# Mutating a minibinder against a VapC family toxin

The target was a type II toxin-antitoxin system VapC family toxin from Bacteria candidate phyla.

Target sequence: MGEIEVRILATLRKYHFVGVDTMGFIYHFEKNENYQPFTTVLFDSIESGAIKAVTSIITLLEVLVRPKKERNKHLVEEYKFLLQTFPNLEMVSLDEKTADIASSLRAEYNIKTGDAFQVASSILAGAKAFVTNEPSLKRIDRLDIIIMKEVLGI

Starting binder sequence: MSEEVRRRLERKKEAALRAVERVKEQRADFSDEELERFIRLVERFREALLEMGLSDEGIDRIIRVLRRML

Computed backbone of the complex, before any changes:
Amino acid sequence: MGEIEVRILATLRKYHFVGVDTMGFIYHFEKNENYQPFTTVLFDSIESGAIKAVTSIITLLEVLVRPKKERNKHLVEEYKFLLQTFPNLEMVSLDEKTADIASSLRAEYNIKTGDAFQVASSILAGAKAFVTNEPSLKRIDRLDIIIMKEVLGI
Amino acid sequence: MSEEVRRRLERKKEAALRAVERVKEQRADFSDEELERFIRLVERFREALLEMGLSDEGIDRIIRVLRRML
């Protein structure tokens, strides 16, 4: 395991339970070369149980867009199965409590609706950190924000 | 085990089983290699499926049914 992967693992294990933004899944599923060092450690840690994770059902929406545009039915079913069965990962629905928290986040931090729902879902589930690549979310002081490109040094 | 955890696991089980049923219904849209890959996912996540309340025998049955479609 390289030096960067050790640093990523040490960062993630400090929190034990993290929220994961849509882009964490997209980079992982699509094997993005720049982010794969981070997402490999992240998803291996979730699968093994070293950490727990939560994501919003918005993640399901977003990961299915490209396969559906391409009429790739097998990938649609594969991603649905993956997200629903992945060990130690909870995908949470949007409800009134989530919307209430998300509205407060938007009012306080002026963030986009999708980001507000993702962060609100993490807060409501009790996650200690939120993994994203959106730097503007660092303004949020309700939980720690882990920016993937900052941890990677890019 | 809390009732909330039990309900969550039951919903995950139902969703996983629905995904298997959709794959069976859409068999024509999968190449043999794509179906093989899906079967490997079912096996890879056996422990998660057991935690959700499926049995080893039930998981074996799912795999056998899918393999018969190859």

All structures and binding effects were predicted by evaluating computer-generated complexes, and none was measured.

## K12Q

The predicted consequence of the binder mutation K12Q was a loss in complex formation relative to the parent, the best design so far. In helix 1, K12 had only grazed the target's Q84 and L89. Glutamine formed a hydrogen bond to the Q84 backbone, and binder L49 gained contact with target F81. These additions did not explain the loss, although removing the positive charge may have mattered. The starting design remained the parent.

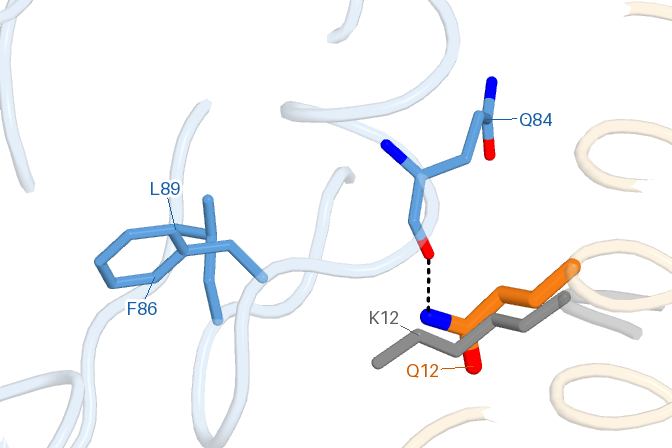
K12Q near target Q84, F86 and L89, with the old side chain in gray, the new one in orange and target residues in blue. These views use one predicted model apiece and draw its polar contacts as dashes; some don't hold up in repeat predictions, and the text doesn't count them.

## K12L

With K12L, predicted affinity went sharply down. The complex could not be modeled reliably, so no contacts could be assigned to leucine. Both a polar and a hydrophobic replacement had now fared worse than lysine, suggesting that its charge or reach mattered more than its light contacts implied.

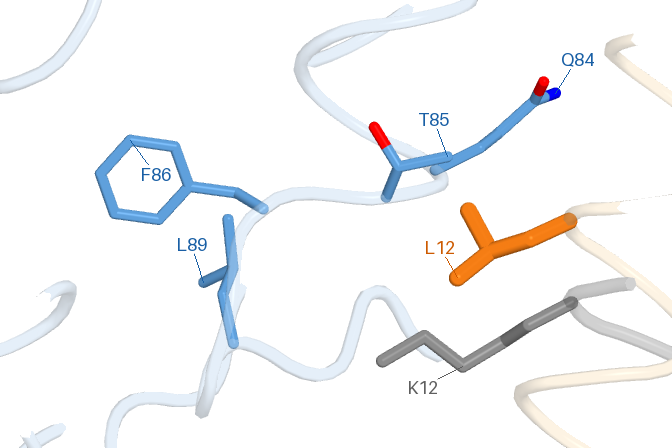
K12L superimposed on the parent's pose, with target Q84, T85, F86 and L89.

## R8K

Modeling suggested that, upon mutation R8K, the binder retained about the same affinity. This helix 1 arginine had scarcely reached the target's E90, whereas lysine packed against it. Both residues are long and positively charged, which may have made them interchangeable beside a glutamate. The mutation was not carried forward.

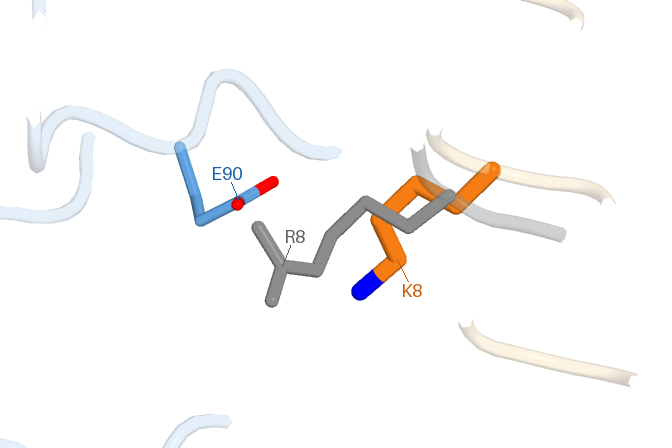
R8K beside target E90.

## F38W and L41V

Against the parent, F38W with L41V was predicted to make a much poorer binder. Both positions lay in helix 2, where F38 had packed on target F81, and L41 on target E78, F81 and L82. No dependable pose emerged for the mutant. Tryptophan might have crowded this patch while the shorter valine left a gap, but their effects could not be separated.

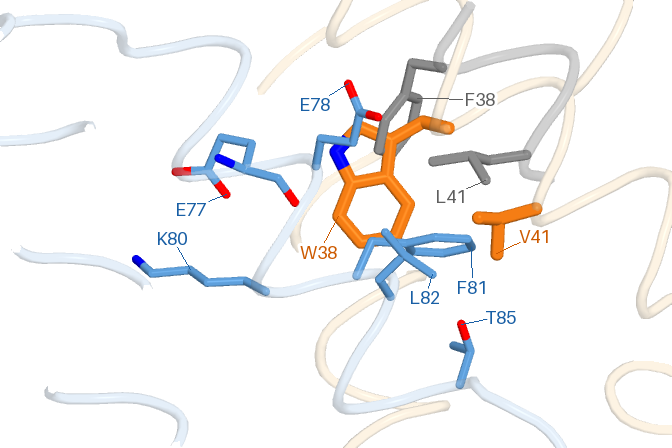
F38W and L41V superimposed on the parent's pose, with target E77, E78, K80, F81, L82 and T85.

## F38M and V42A

In the F38M, V42A mutant, predicted target binding was greatly diminished. The binder's F38 and V42 had both rested against target F81. Neither methionine nor alanine kept a consistent target contact, and the binder adopted a different pose. Losing an aromatic ring and shortening its neighbor probably removed the surface that had seated helix 2.

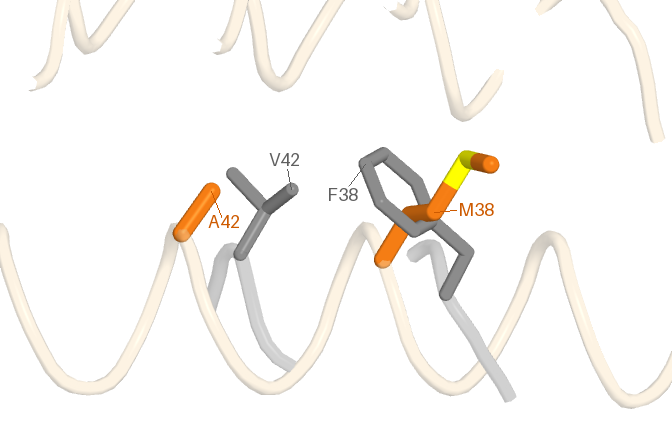
F38M and V42A, with the parent superimposed on the mutant's pose and no target residue within drawing range.

## Q26K and F38I

Against the target, Q26K with F38I made for a far worse binder in the prediction. In the parent, Q26 of helix 1 had hydrogen-bonded to target E77 while F38 packed on target F81. Lysine could in principle pair with a glutamate, and isoleucine is hydrophobic, yet this design had no reliable pose. Either mutation, or both, could have been responsible.

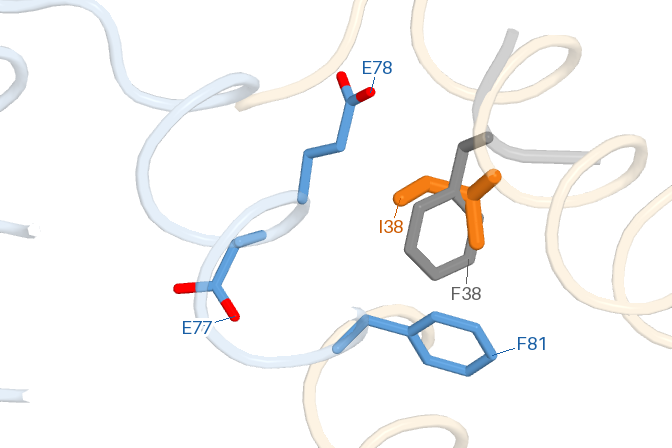
F38I with target E77, E78 and F81.

## A16T

A16T made essentially no difference to predicted complex formation. The helix 1 alanine had packed on target F81. Threonine kept that contact and also reached target T85, but binder A19 lost its own contact with F81. The gain and loss may have offset each other, and the parent kept its alanine.

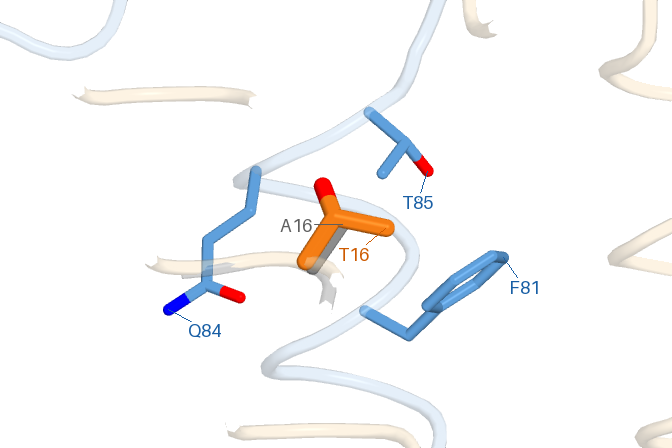
A16T with target F81, Q84 and T85.

## R22V and E34R

Predicted affinity fell steeply with R22V and E34R. In helix 1, valine still packed on target E77 but lacked the salt bridge R22 had made to it, and binder V23 lost contact with E77. In helix 2, arginine still lay against target H74 but lacked the hydrogen bond made by E34. Either lost interaction could have contributed, and moving a positive charge away from target K80 evidently did not compensate.

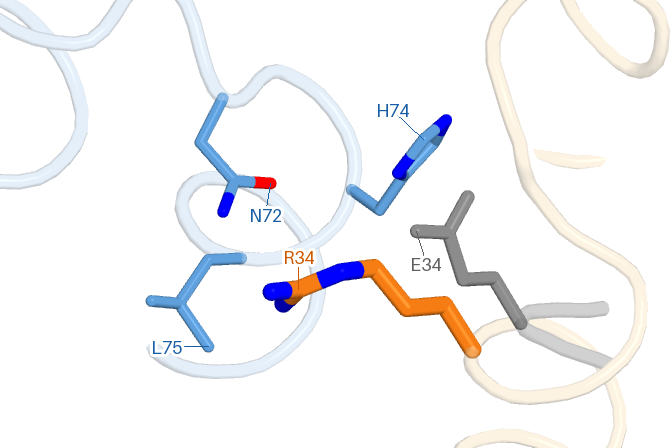
E34R with target N72, H74 and L75.

## E34Y and V42I

Modeling suggested that the binder lost affinity upon mutations E34Y and V42I. Tyrosine packed on target H74 and E78 but gave up the hydrogen bond to H74, while isoleucine preserved valine's contact with target F81. Elsewhere, binder A48 gained contact with target P87, and binder V23 left target E77. The extra packing seemed a poor exchange for what was lost, although neither mutation was tested alone.

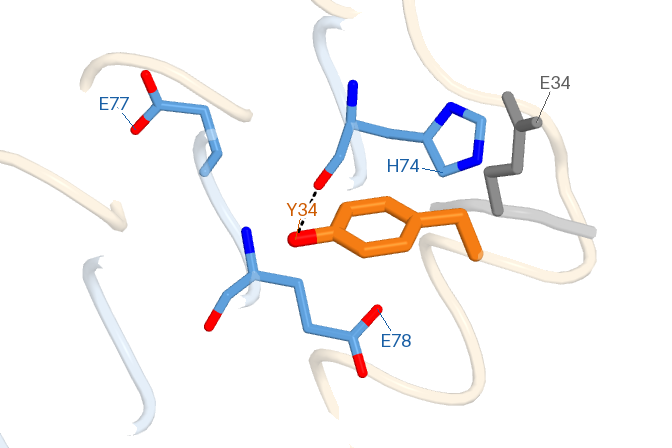
E34Y with target H74, E77 and E78.

## A16L and F30Y

A16L together with F30Y was predicted to leave the binder poorer than its parent. Leucine still touched target F81, but the neighboring binder residues A15 and A19 lost their contacts with target Q84 and F81, respectively. In the loop between the helices, F30 had packed on target H74 and E77, whereas tyrosine kept only H74. Added bulk at either position may have disturbed a close fit.

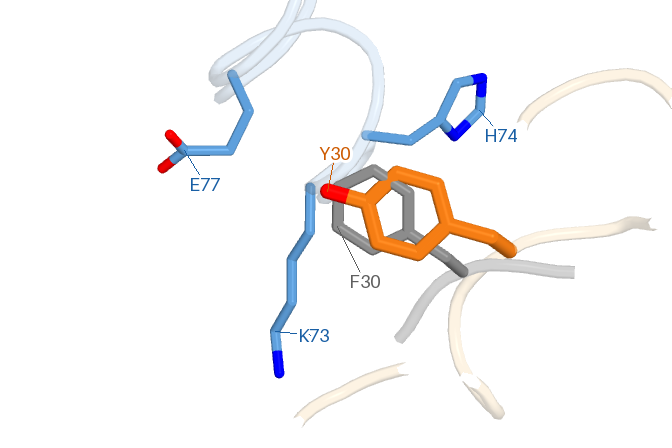
F30Y with target K73, H74 and E77.

## E34Y and V42M

The E34Y, V42M mutant showed greatly diminished binding in the prediction. Its pose was too uncertain to show what became of the hydrogen bond to target H74 or the packing on target F81. Since E34Y had fared less badly with V42I, position 42 appeared to accommodate a compact, branched side chain better than a long methionine, at least alongside that tyrosine.

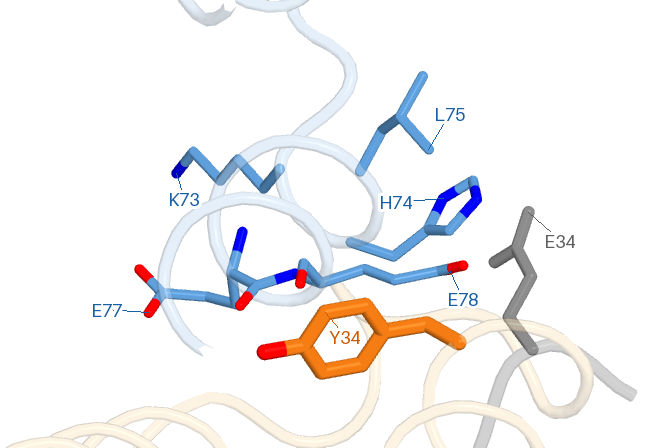
E34Y superimposed on the parent's pose, with target K73, H74, L75, E77 and E78.

## R22A and A48Q

R22A with A48Q made for a better predicted binder against the target. Alanine 22 still packed on target E77, giving up the salt bridge but also removing a positive charge near target K80. In helix 2, A48 had hardly reached target T85 and P87, and the longer glutamine packed on both. Binder F30 also gained contact with target K73, and binder L49 with target F81.

The salt bridge from position 22 was therefore dispensable in this combination. Reduced repulsion and wider packing were both plausible sources of the gain, and neither mutation could be credited alone. This design became the parent.

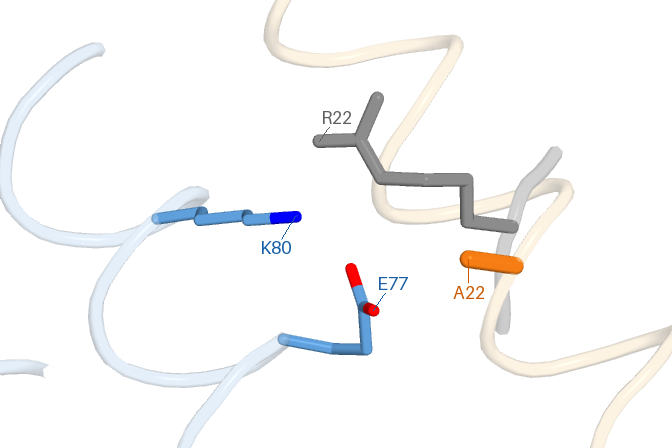
R22A with target E77 and K80.

## E34Q

E34Q brought a gain in predicted complex formation. Like glutamate, glutamine both packed on target H74 and hydrogen-bonded to it, so the contacts alone did not explain the improvement. The neutral amide may have been better suited to a surface that also carried the acidic target residues E77 and E78. Unlike the arginine and tyrosine tried earlier, it shed the negative charge while preserving shape and hydrogen bonding. This design, carrying R22A, E34Q and A48Q, became the parent.

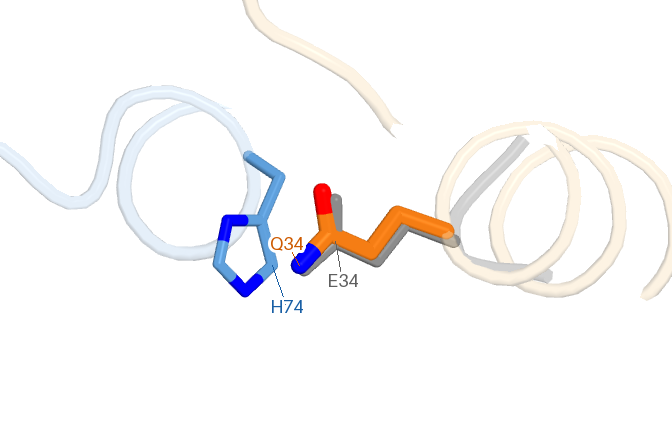
E34Q beside target H74.

## A22K and R44N

With A22K and R44N, predicted affinity dropped sharply. Lysine packed on target E77, as alanine had, but formed no salt bridge. In helix 2, R44 had made a salt bridge with target E47, whereas the shorter, neutral asparagine held no consistent contact. Binder Q26 also lost its hydrogen bond to target E77, and binder F30 its contact with target K73. Breaking the ion pair and returning a positive charge to the vicinity of target K80 could both have hurt.

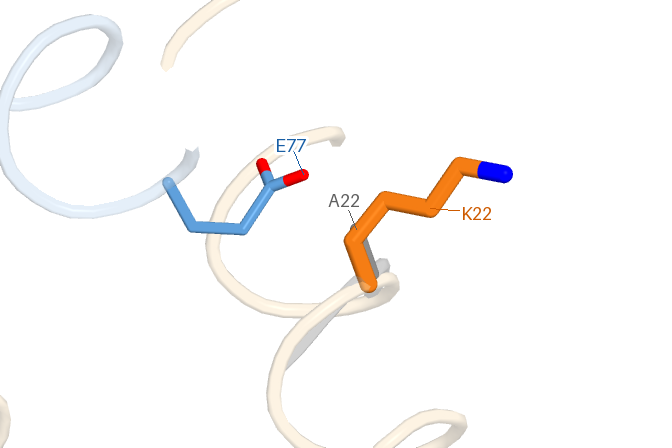
A22K beside target E77.

## K12H and F38N

Modeling suggested that, upon mutations K12H and F38N, the binder lost much of its affinity. In this parent, K12 formed a salt bridge with target E90, and F38 packed on target E78 and F81. The mutant could not be placed with confidence. Histidine is shorter than lysine and mostly uncharged, while asparagine offers little hydrophobic surface, so both were plausible liabilities. The salt bridge also offered a possible reason for the earlier losses at position 12.

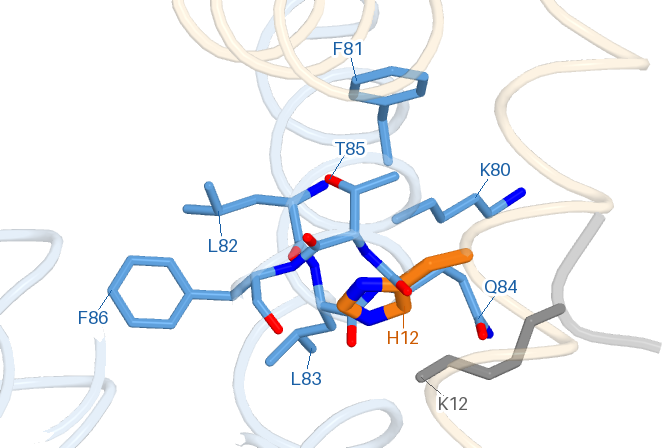
K12H superimposed on the parent's pose, with target K80, F81, L82, L83, Q84, T85 and F86.

## D29S

Against the parent, D29S was predicted to leave binding about unchanged. At the end of helix 1, D29 had packed on target K73 and formed a salt bridge with it. Serine kept only the packing. The ion pair apparently contributed little, as is common where water competes for charged groups. The mutation was not retained.

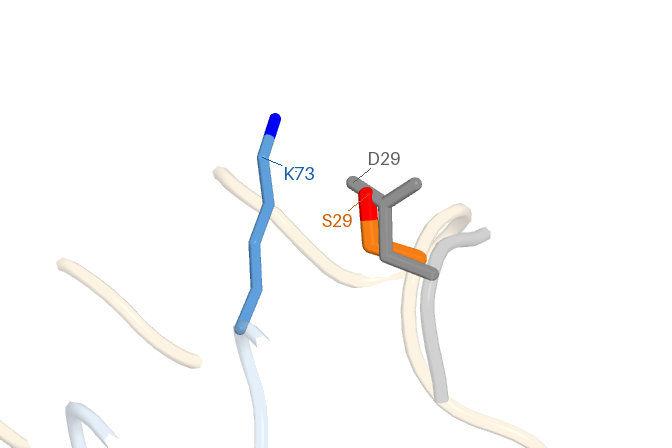
D29S beside target K73.

## L41R

In mutant L41R, predicted target binding was strongly diminished. Leucine had packed on target E78 and F81. Arginine still touched F81 and formed a salt bridge with E78, but other contacts gave way: binder V23 and Q26 lost their interactions with target E77, and binder F30 separated from target K73. A long, charged side chain within the hydrophobic patch probably disturbed the fit by more than the salt bridge could repay.

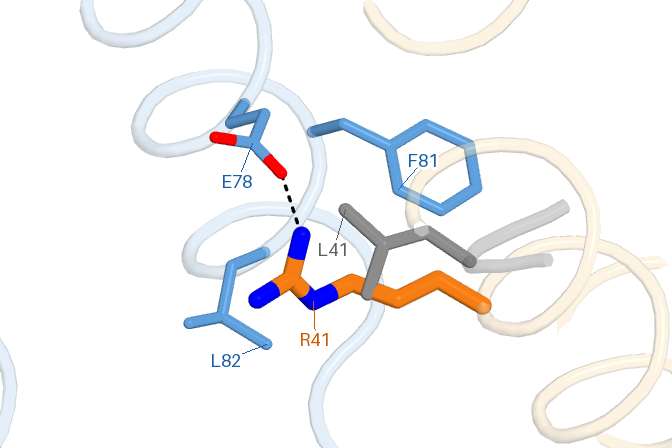
L41R with target E78, F81 and L82.

## L49T

Against the target, L49T made for a much worse predicted binder. L49, in helix 2, had packed on target F81, and the mutant yielded no trustworthy pose. Threonine is shorter, more polar and less favorable in a helix, so it may have weakened either this contact or the binder's own fold.

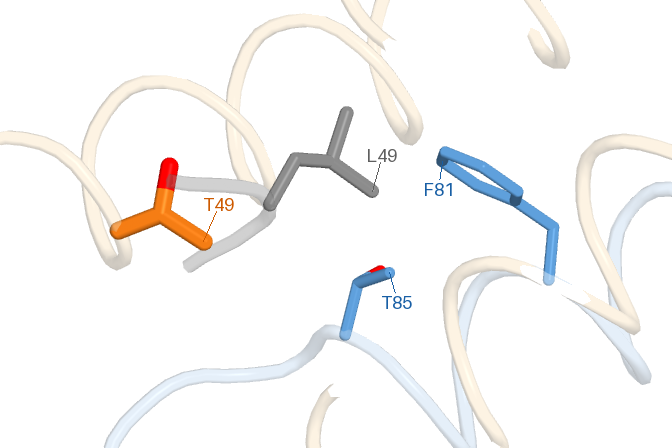
L49T superimposed on the parent's pose, with target F81 and T85.

## F30I

The predicted consequence of F30I was a large loss in complex formation. The loop phenylalanine had spanned target K73, H74 and E77, but isoleucine touched only H74. Binder V23 and Q26 lost their interactions with target E77, and binder D29 its packing on target K73. New contacts from binder A19 to target E77 and from binder Q26 to the target H74 backbone did not compensate. The broad, flat ring seemed to organize this end of the interface, and the parent was kept.

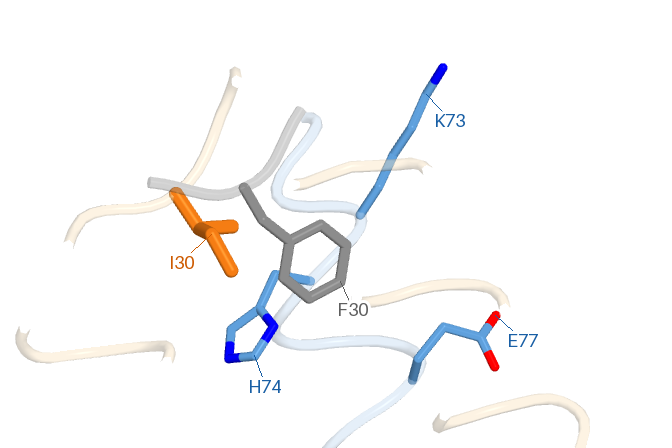
F30I with target K73, H74 and E77.

## The final design and what the target favored

The best design carried R22A, E34Q and A48Q. It had a confidently modeled interface and was predicted to bind far better than the starting design.

Final binder sequence: MSEEVRRRLERKKEAALRAVEAVKEQRADFSDEQLERFIRLVERFREQLLEMGLSDEGIDRIIRVLRRML

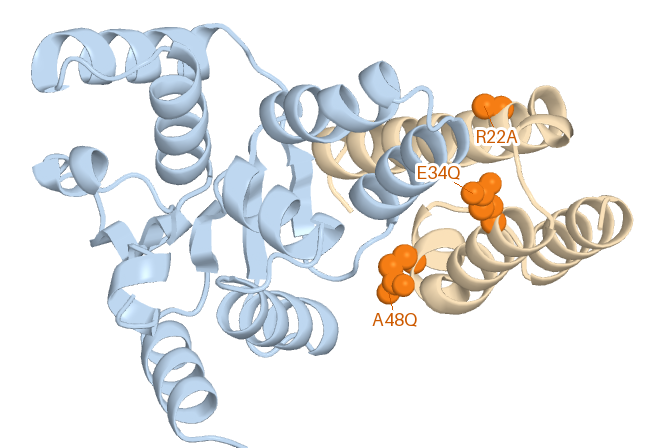
The final complex, with the target in pale blue, the binder in pale orange and the mutated side chains as orange spheres.

The predictions favored a close hydrophobic fit around target F81, supplied by binder A16, A19, F38, L41, V42 and L49. Binder F45, which was never varied, and Q48 extended this surface over target T85 and P87. The evidence was most direct for leucine at 41 and 49, where single charged or polar replacements were costly. Every design that altered F38 or V42 also fared worse, though always with a second mutation.

Toward target K73, H74 and E77, the predictions favored phenylalanine at binder position 30 and a neutral, hydrogen-bonding glutamine at 34, with Q26 keeping its hydrogen bond to target E77. Alanine at 22 and glutamine at 48 were favored as a pair. Lysine at binder position 12, within reach of target E90, appeared worth keeping, as did binder R44 opposite target E47, on less direct evidence. Conservative or small replacements were tolerated at binder positions 8, 16 and 29.

The predictions argued against placing charge in the patch around target F81, shrinking the large hydrophobic residues that covered it, or replacing the binder's loop phenylalanine. A new salt bridge or hydrogen bond did not in itself improve predicted binding, and the favored designs were those that preserved the surrounding fit.